The target was a GCN5-related N-acetyltransferase from Lactobacillales.

Target sequence: MKISGTTYLETNRLFLRPLSVADAPQMFENWASDADSTHFLTWEPHNNLEDVWDNIKIRENKYLLDNFYDWGIVIKGTNTLIGTITVVHQDNRIKMFEIGYVIGKSWWGKGYLPEALDYIVNYLFHATDVRRIEAKCDIRNQQSKKVLEKCGFTFEGILRQRSYSNAGMSDSCMYSILRNESIKPLLEK

Starting minibinder: MKTEPAKIEIISRKGDFGFRKITFPDGDETIFGAPLDIKPSISLTYDDEDNSVTATLTVPKKAHPDLVNWLELLLLRLKLKEKGIKEVKVIRED

A model of the two together, with the target as the first chain:
């Protein structure tokens, strides 16, 4: 039987790991309380550290599950927590995962999120029977589009009036990557 | 007592890092990612007298603590699943 869940992953510049309550101050400061970093998210910026702590505590109970996928993105050397990548929806009938992510504005444009997402997508295809990984982003969210394009996601179209976020009602861009597009031979660099 | 290793093999590489697949004697499989020069091992020791299993994790001293903690938690999950694992030991070696 394949046992999956939120595994430990490491890239050139990043640790990808479960969160713990010790991460709450950095999560609060680095994105969860920041209006710019949360602009396209469906939840309001957190006004206090206790709400962030409570959020992480709920996640801690889930990391033991074989079907919970939620990584903190941590920069090596400084141990700075800069964001998360999460499977936010699963459809077992069509073997599909939907991913969501956030990265604090201070770390945009440095290639961190594509580096993390590429490893996580590869892990998910190796560790599960998923055939399709999809992501939606607000049509105005140019940074999210660039991340998905860098990771080899295919643009599928615009879902009209599909998303509501802190930025209001908007159209969503649908992106996907398929199993046969992502899995690479052991010798590939 | 009888000791059986879990098989750990590299199944994918990106630069100095790679995905490892752990295959346990019962056929269960799991995956983690780590630097290619970090080569942990896992063995299961069966005690016929009390029908218990000890899982021993051996990791290089240079392995990152988060990796070691995750591997230990993995074995604790298998303890609950396999019923009969009474102890997980962690050995740090050069």
């Amino acid at each position: 039987m394949k046992i999956s869940g939120t595994t430990y992953l490491e890239t050139n510049r990043l640790f990808l790991r479960p969160l713990s309550v010790a991460d709450a101050p950095q999560m609060f400061e680095n994105w969860a309380s920041d209006a710019d970093s949360t602009h396209f998210l469906t939840w309001e910026p957190h006004n206090n550290l206790e709400d962030v702590w409570d959020n992480i505590k709920i996640r801690e109970n889930k990391y033991l599950l074989d079907n919970f996928y939620d990584w903190g993105i941590v920069i090596k050397g400084t141990n700075t927590l800069i964001g998360t990548i999460t499977v936010v929806h699963q459809d077992n009938r069509i073997k599909m995962f939907e991913i969501g992510y956030v990265i604090g504005k201070s770390w945009w444009g440095k290639g961190y999120l594509p580096e993390a997402l590429d490893y996580i997508v590869n892990y998910l295809f190796h560790a599960t029977d998923v055939r399709r990984i999809e992501a939606k982003c607000d049509i105005r969210n140019q940074q999210s589009k660039k991340v998905l394009e860098k990771c080899g996601f295919t643009f599928e179209g615009i879902l009209r009036q599909r998303s509501y976020s802190n930025a209001g009602m908007s159209d969503s861009c649908m992106y996907s990557i398929l199993r046969n597009e992502s899995i690479k031979p052991l010798l590939e660099k | 007592m009888k000791t059986e290793p879990a098989k750990i093999e590299i199944i994918s590489r990106k630069g100095d890092f790679g995905f490892r697949k752990i295959t346990f004697p019962d056929g269960d499989e799991t995956i983690f990612g780590a630097p290619l020069d970090i080569k942990p091992s896992i063995s299961l020791t069966y005690d016929d007298e009390d029908n218990s299993v000890t899982a021993t994790l051996t990791v290089p001293k240079k392995a990152h603590p988060d990796l070691v903690n995750w591997l230990e938690l993995l074995l604790l999950r298998l303890k609950l699943k396999e019923k009969g694992i009474k102890e997980v030991k962690v050995i740090r070696e050069d």

All structures and binding outcomes here were predicted, and none came from measurement.

The first step applied Phe19Met/Arg77Thr to the starting design, which served as the reference until a variant improved on it. Binder Phe19 lay against target Leu9, Tyr119, Asn122, Tyr123 and His126. Helical Arg77 hydrogen-bonded to the target's Ser4 backbone, touched its Leu64 and formed a salt bridge with its Asp66. By the model's reckoning, the variant bound about as well as the reference. Met19 kept only Asn122, Tyr123 and His126, and Thr77 just grazed Leu64, suggesting that neither original side chain was indispensable.

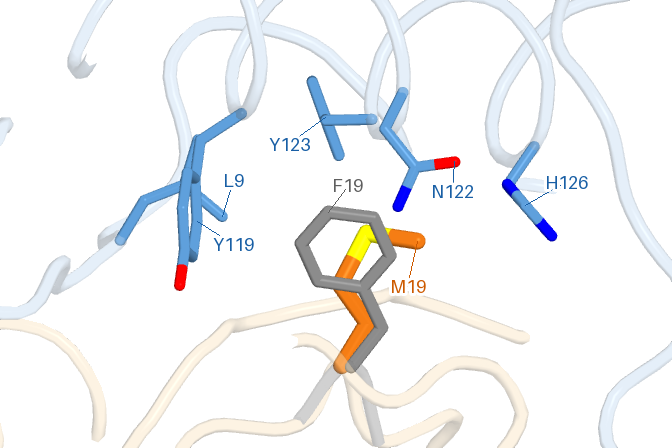
Phe19Met beside target Leu9, Tyr119, Asn122, Tyr123 and His126, with the old side chain gray, the new one orange and target residues blue. Each close-up shows one of several predicted models, with close polar atoms joined by dashes; a bond that most other predictions lack is treated as absent in the text.

Next came Trp70Tyr/Lys81Ile, both in the binder's first helix. Trp70 hydrogen-bonded to the target's Thr6 backbone and rested on Thr7 and Tyr8, while Lys81 brushed Met1 and Ile3. Once these swaps were introduced, predicted binding was neither tighter nor weaker. Ile81 had no steady contact, but Tyr70 covered Thr7 and Tyr8 and hydrogen-bonded to Thr7, so one polar aromatic probably substituted for another.

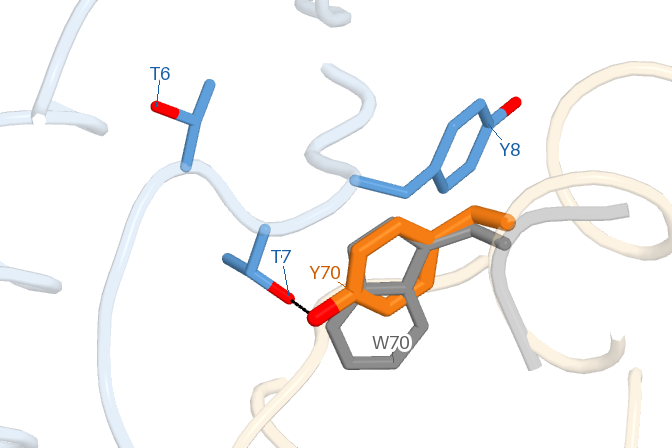
Trp70Tyr beside target Thr6, Thr7 and Tyr8.

Ile31Gln/Leu67Ile followed. Ile31, on the binder's fourth strand, made a backbone hydrogen bond to target Thr7 and nestled against Tyr123, His126 and Ala127; Leu67 touched target Tyr8. The binder ended up binding far worse in the prediction. Ile67 still met Tyr8. Gln31 kept Thr7 and Ala127 and hydrogen-bonded to the His126 backbone, but lost Tyr123. A polar amide may suit this largely nonpolar patch poorly, though either swap could have been responsible.

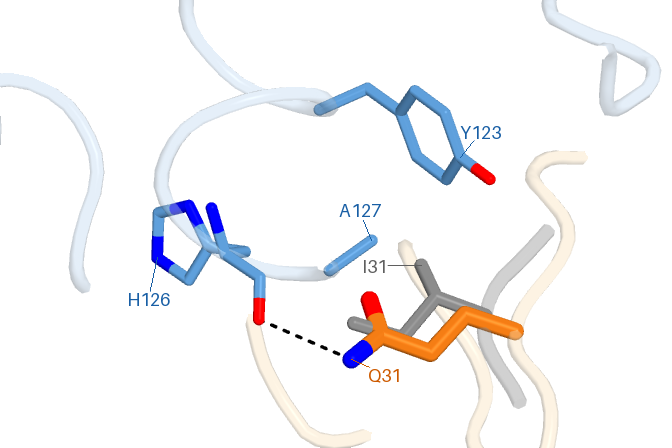
Ile31Gln beside target Tyr123, His126 and Ala127.

His64Phe/Trp70Ile changed a loop histidine that touched target Phe15 and the tryptophan over target Thr6, Thr7 and Tyr8. The model flagged a possible large loss of affinity. Phe64 added target Glu10 and Ile70 added Pro18, but position 70 no longer made a hydrogen bond, and binder Arg77 lost its salt bridge. Since tyrosine had been tolerated, position 70 may need a ring or a hydrogen-bond donor, although Phe64 could also have contributed.

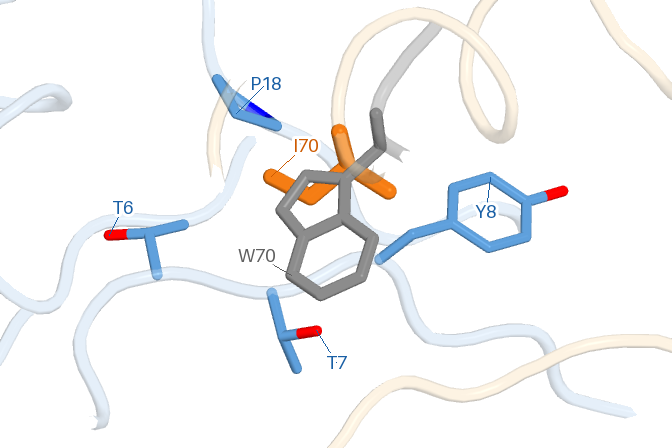
Trp70Ile beside target Thr6, Thr7, Tyr8 and Pro18.

In Lys14Gln/Phe32Thr, the outgoing lysine on the second strand formed a salt bridge with target Asp118 and met Tyr119 through packing and a backbone hydrogen bond. Phe32 only skimmed target Thr7, Tyr8 and Leu9. On this prediction, the swaps made little difference to binding. Gln14 had no steady partner and Thr32 stayed peripheral. New backbone bonds, from binder Gly18 to target Tyr119 and binder Gly33 to target Glu10, may have compensated.

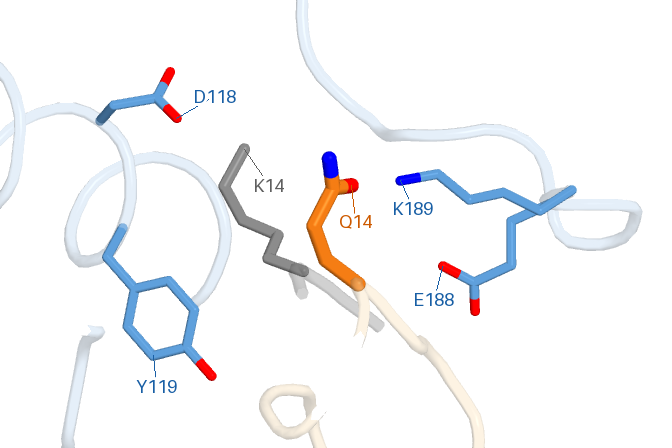
Lys14Gln beside target Asp118, Tyr119, Glu188 and Lys189.

Asp66Ser/Arg77Phe replaced two charges on the binder's helix. Its Asp66 touched target Tyr8 and paired with Arg17, while Arg77 engaged target Ser4, Leu64 and the target's own Asp66. With these swaps, the modelled association seemed to deteriorate. Ser66 kept only Tyr8 and Phe77 only Leu64. Threonine had been tolerated at 77, so the cost more likely came from Ser66, a poorly fitting Phe77, or losing both salt bridges together.

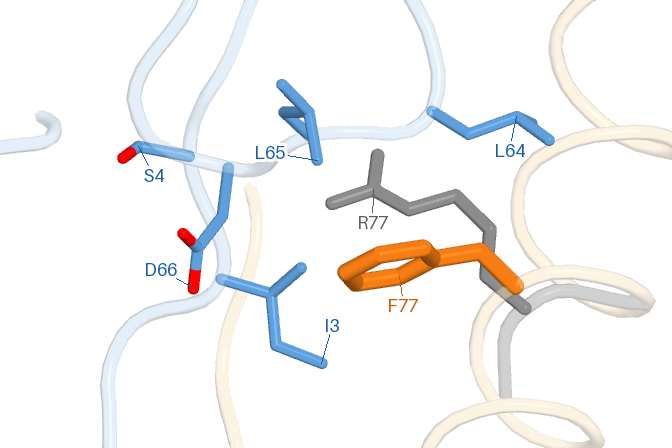
Arg77Phe beside target Ile3, Ser4, Leu64, Leu65 and Asp66.

Lys14Ser/Asp28Ser removed the lysine at target Asp118 and Tyr119, along with a fourth-strand aspartate that hydrogen-bonded to the target's Met1 backbone and touched Ile3. The model rated this variant about as good a binder as the reference. Ser14 met target Leu186, Ser28 made only glancing contacts, and binder Arg77 lost its salt bridge. These polar interactions probably contributed little, as is common where water competes for them.

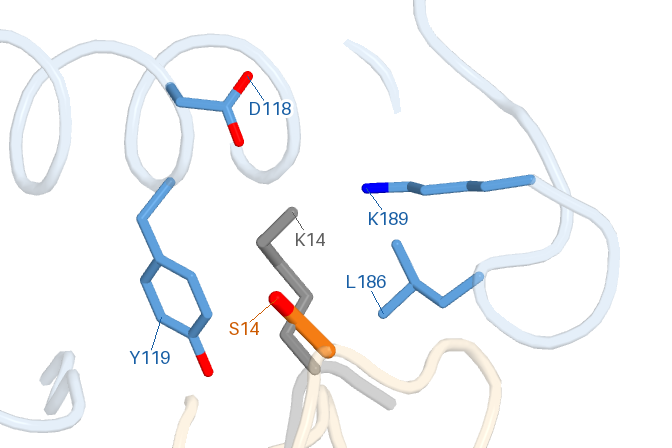
Lys14Ser beside target Asp118, Tyr119, Leu186 and Lys189.

The next step was Ser12Glu/Phe17Leu, on the second and third strands. Ser12 hardly reached target His126 and Leu186, and Phe17 lay along the target's Glu10, Thr11 and Asn12. Once the pair was introduced, the design became a tighter predicted binder, and it took over as the reference. Glu12 hydrogen-bonded to target Asn122, Leu17 retained Glu10 and Thr11, and binder Trp70 gained target Pro18. Longer reach at 12 or less bulk at 17 may have helped, but neither was tested alone.

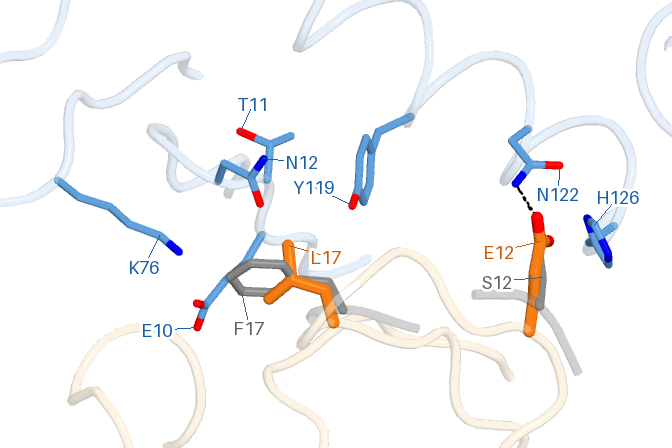
Phe17Leu and Ser12Glu beside target Glu10, Thr11, Asn12, Lys76, Tyr119, Asn122 and His126.

Glu12Arg/Arg77Lys altered the new partner of target Asn122 and the arginine at target Ser4, Leu64 and Asp66. The binder ended up with about the same computed affinity. Lys77 reproduced all of the arginine's interactions, as a similarly long cation might. Arg12 touched target Leu187 instead of Asn122, implying that the glutamate's hydrogen bond was not essential.

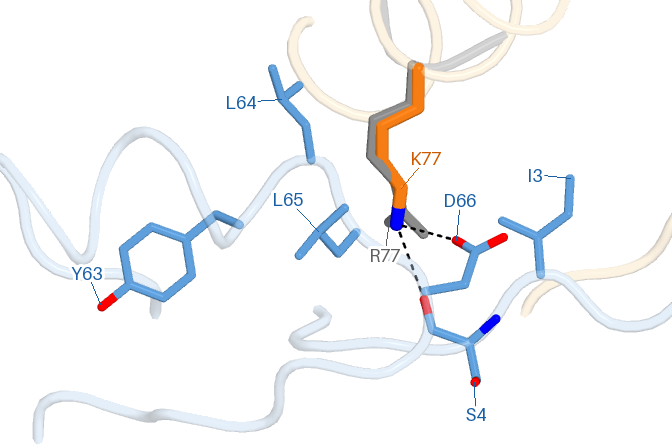
Arg77Lys beside target Ile3, Ser4, Tyr63, Leu64, Leu65 and Asp66.

Thr30Met/Arg77Val revisited that arginine and changed a fourth-strand threonine that touched target Ile3 and hydrogen-bonded to its backbone. The prediction flagged a possible steep drop in affinity. Met30 contacted Ile3 and Thr7 without the hydrogen bond, and Val77 kept only Leu64. Because similarly sized threonine had been tolerated at 77, losing Thr30 was the likelier cause, perhaps compounded by the loss of a second bond to the target's N-terminal backbone.

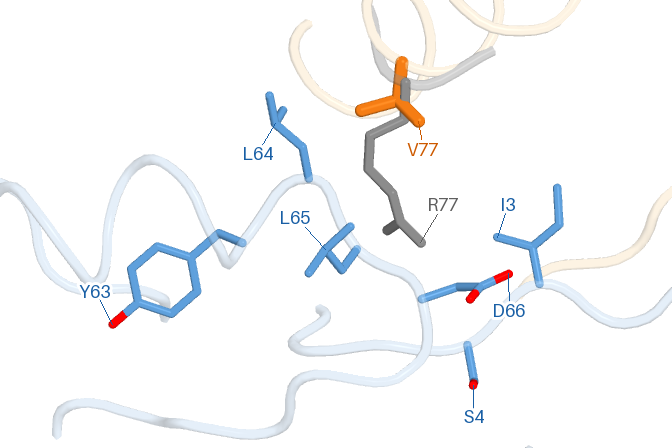
Arg77Val beside target Ile3, Ser4, Tyr63, Leu64, Leu65 and Asp66.

In Glu12Phe/Leu17Ala, the outgoing glutamate bonded to target Asn122 and the leucine touched target Glu10 and Thr11. On this prediction, binding was essentially no different. Phe12 spread over target Tyr119, Asn122 and His126, while Ala17 touched Thr11 and Tyr119 and made a backbone hydrogen bond to the latter. New packing apparently offset what was lost.

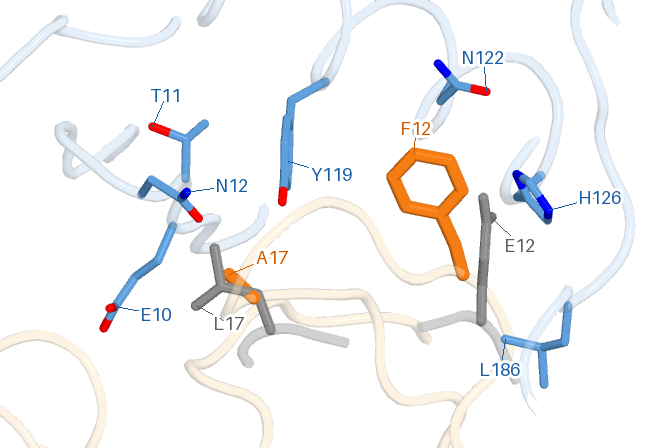
Leu17Ala and Glu12Phe beside target Glu10, Thr11, Asn12, Tyr119, Asn122, His126 and Leu186.

Ile31Met/Leu78Ile changed the isoleucine against target Tyr123, His126 and Ala127, and a helix leucine that grazed target Ile3. With this pair, the predicted association seemed to weaken. Both new residues kept the same partners, so the contacts did not explain the result. Flexible methionine may fit less snugly, or β-branched isoleucine may suit the helix less well.

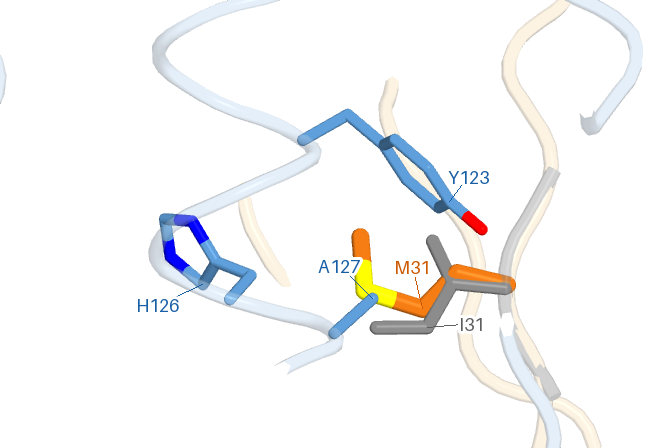
Ile31Met beside target Tyr123, His126 and Ala127.

Pro35Arg/Asp66Phe came next. Fourth-strand Pro35 touched target Glu10, and binder Asp66 lay against target Tyr8 and Arg17, forming a salt bridge with the arginine. By the model's reckoning, the variant was a stronger binder, and it became the reference. Arg35 scarcely met Glu10, but Phe66 covered target Phe15, Arg17, Val74 and Asn79. Binder Gly33 also gained backbone pairing with Glu10, and Ala34 reached Tyr8. Burying a ring on this partly hydrophobic patch plausibly outweighed the salt bridge, though Arg35 may have shared the credit.

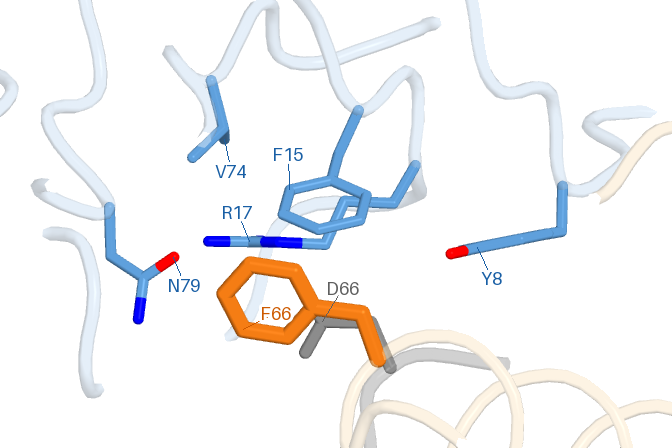
Asp66Phe beside target Tyr8, Phe15, Arg17, Val74 and Asn79.

Arg13Lys/Asp28Asn involved a second-strand arginine with no steady target contact and the aspartate at target Met1 and Ile3. Once both were introduced, modelled binding was neither tighter nor weaker. Lys13 brushed target Leu187, and Asn28 kept Ile3. Binder Gly27 now paired with the Met1 backbone, perhaps replacing the aspartate's hydrogen bond.

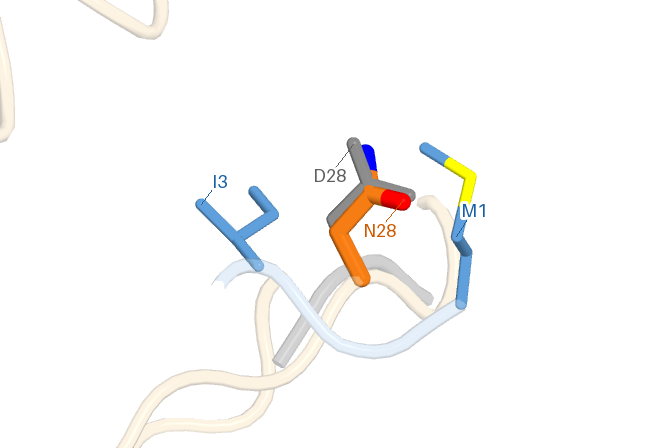
Asp28Asn beside target Met1 and Ile3.

Asp28Gln/Phe66Glu changed the same aspartate and the ring on target Phe15, Arg17, Val74 and Asn79. The binder ended up binding worse in the model. Gln28 touched Met1 and Ile3 without a hydrogen bond. Glu66 met Tyr8 and Phe15 and restored the Arg17 salt bridge, but lost Val74 and Asn79. As position 28 had tolerated other swaps, the missing ring was the likelier cause.

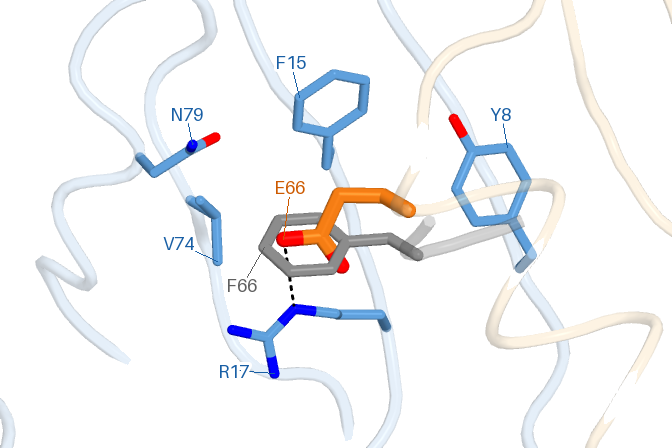
Phe66Glu beside target Tyr8, Phe15, Arg17, Val74 and Asn79.

Phe66Val/Arg77Phe replaced that ring again, together with the arginine at target Ser4, Leu64 and Asp66. The model flagged a possible large affinity loss. Val66 touched target Tyr8, Phe15 and Arg17 but fell short of Val74 and Asn79. Phe77 met Ile3 and Leu64 without polar bonds, and binder Lys81 lost its salt bridge to target Asp66. A small hydrophobe at 66 and the loss of charge pairing may both have hurt.

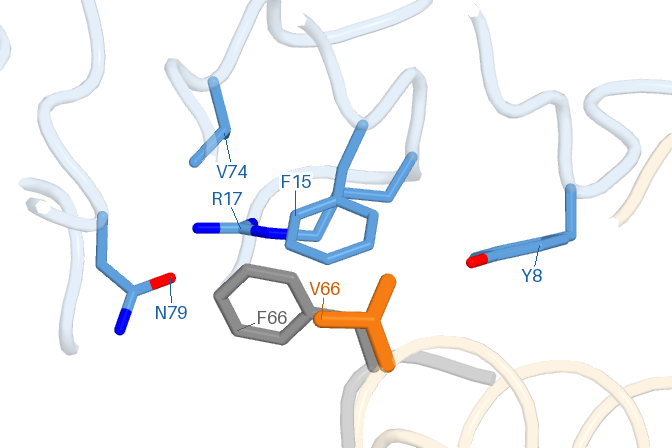
Phe66Val beside target Tyr8, Phe15, Arg17, Val74 and Asn79.

Ile31Leu/Phe66Glu altered the binder's contacts with two target patches, one at Tyr123, His126 and Ala127, the other at Phe15, Arg17, Val74 and Asn79. On this prediction, the swaps made binding weaker. Leu31 kept the isoleucine's partners, while Glu66 again paired with Arg17 and missed Val74 and Asn79. The repeat pointed toward position 66, without clearing Leu31.

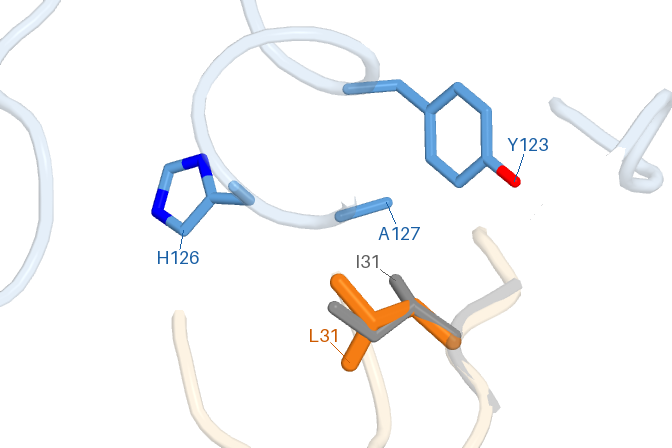
Ile31Leu beside target Tyr123, His126 and Ala127.

In Phe19Thr/Asp28Tyr, the outgoing third-strand phenylalanine lay against target Leu9, Tyr119, Asn122 and Tyr123, and the aspartate met target Met1 and Ile3. With these swaps, the computed association seemed to hold. Thr19 touched only target Leu186, Tyr28 rested on Met1 and Ile3, and binder Gly27 paired with the Met1 backbone. Those additions may have compensated, or Phe19 mattered less than its broad footprint suggested.

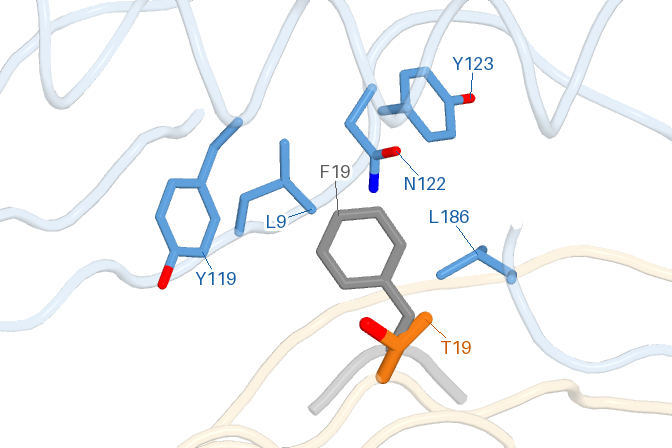
Phe19Thr beside target Leu9, Tyr119, Asn122, Tyr123 and Leu186.

The best design carried Ser12Glu/Phe17Leu/Pro35Arg/Asp66Phe. It was predicted to bind far better than the start, with a confidently modelled interface.

Final sequence: MKTEPAKIEIIERKGDLGFRKITFPDGDETIFGARLDIKPSISLTYDDEDNSVTATLTVPKKAHPFLVNWLELLLLRLKLKEKGIKEVKVIRED

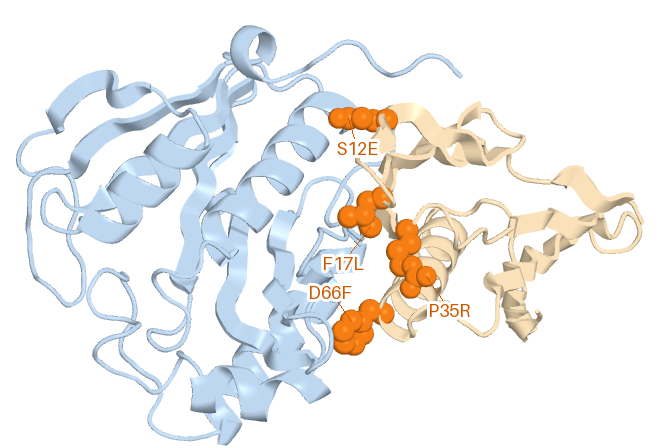
The final complex, with the target pale blue, the binder pale orange and side chains that differ from the start as orange spheres.

The predictions favored a binder whose fourth strand paired with the target's N-terminal backbone through positions 29, 31 and 33, with a helix alongside. Every swap was tested with a partner, so individual preferences remained inferences. The clearest was phenylalanine at binder position 66, covering target Phe15, Arg17, Val74 and Asn79; glutamate and valine there accompanied losses. Also favored were isoleucine at 31 against target Tyr123, His126 and Ala127, threonine at 30 bonding to the target's Ile3 backbone, and tryptophan or tyrosine at 70 over target Thr7 and Tyr8.

Arginine or lysine suited binder position 77, facing target Ser4 and Asp66, and threonine was tolerated. Glutamate at 12 with leucine at 17 brought a predicted gain, but both positions accepted other residues, as did 14, 19 and 28. The predictions argued against replacing Ile31 or Thr30, putting isoleucine at 70 or phenylalanine or valine at 77, and giving up the ring at 66 for a salt bridge.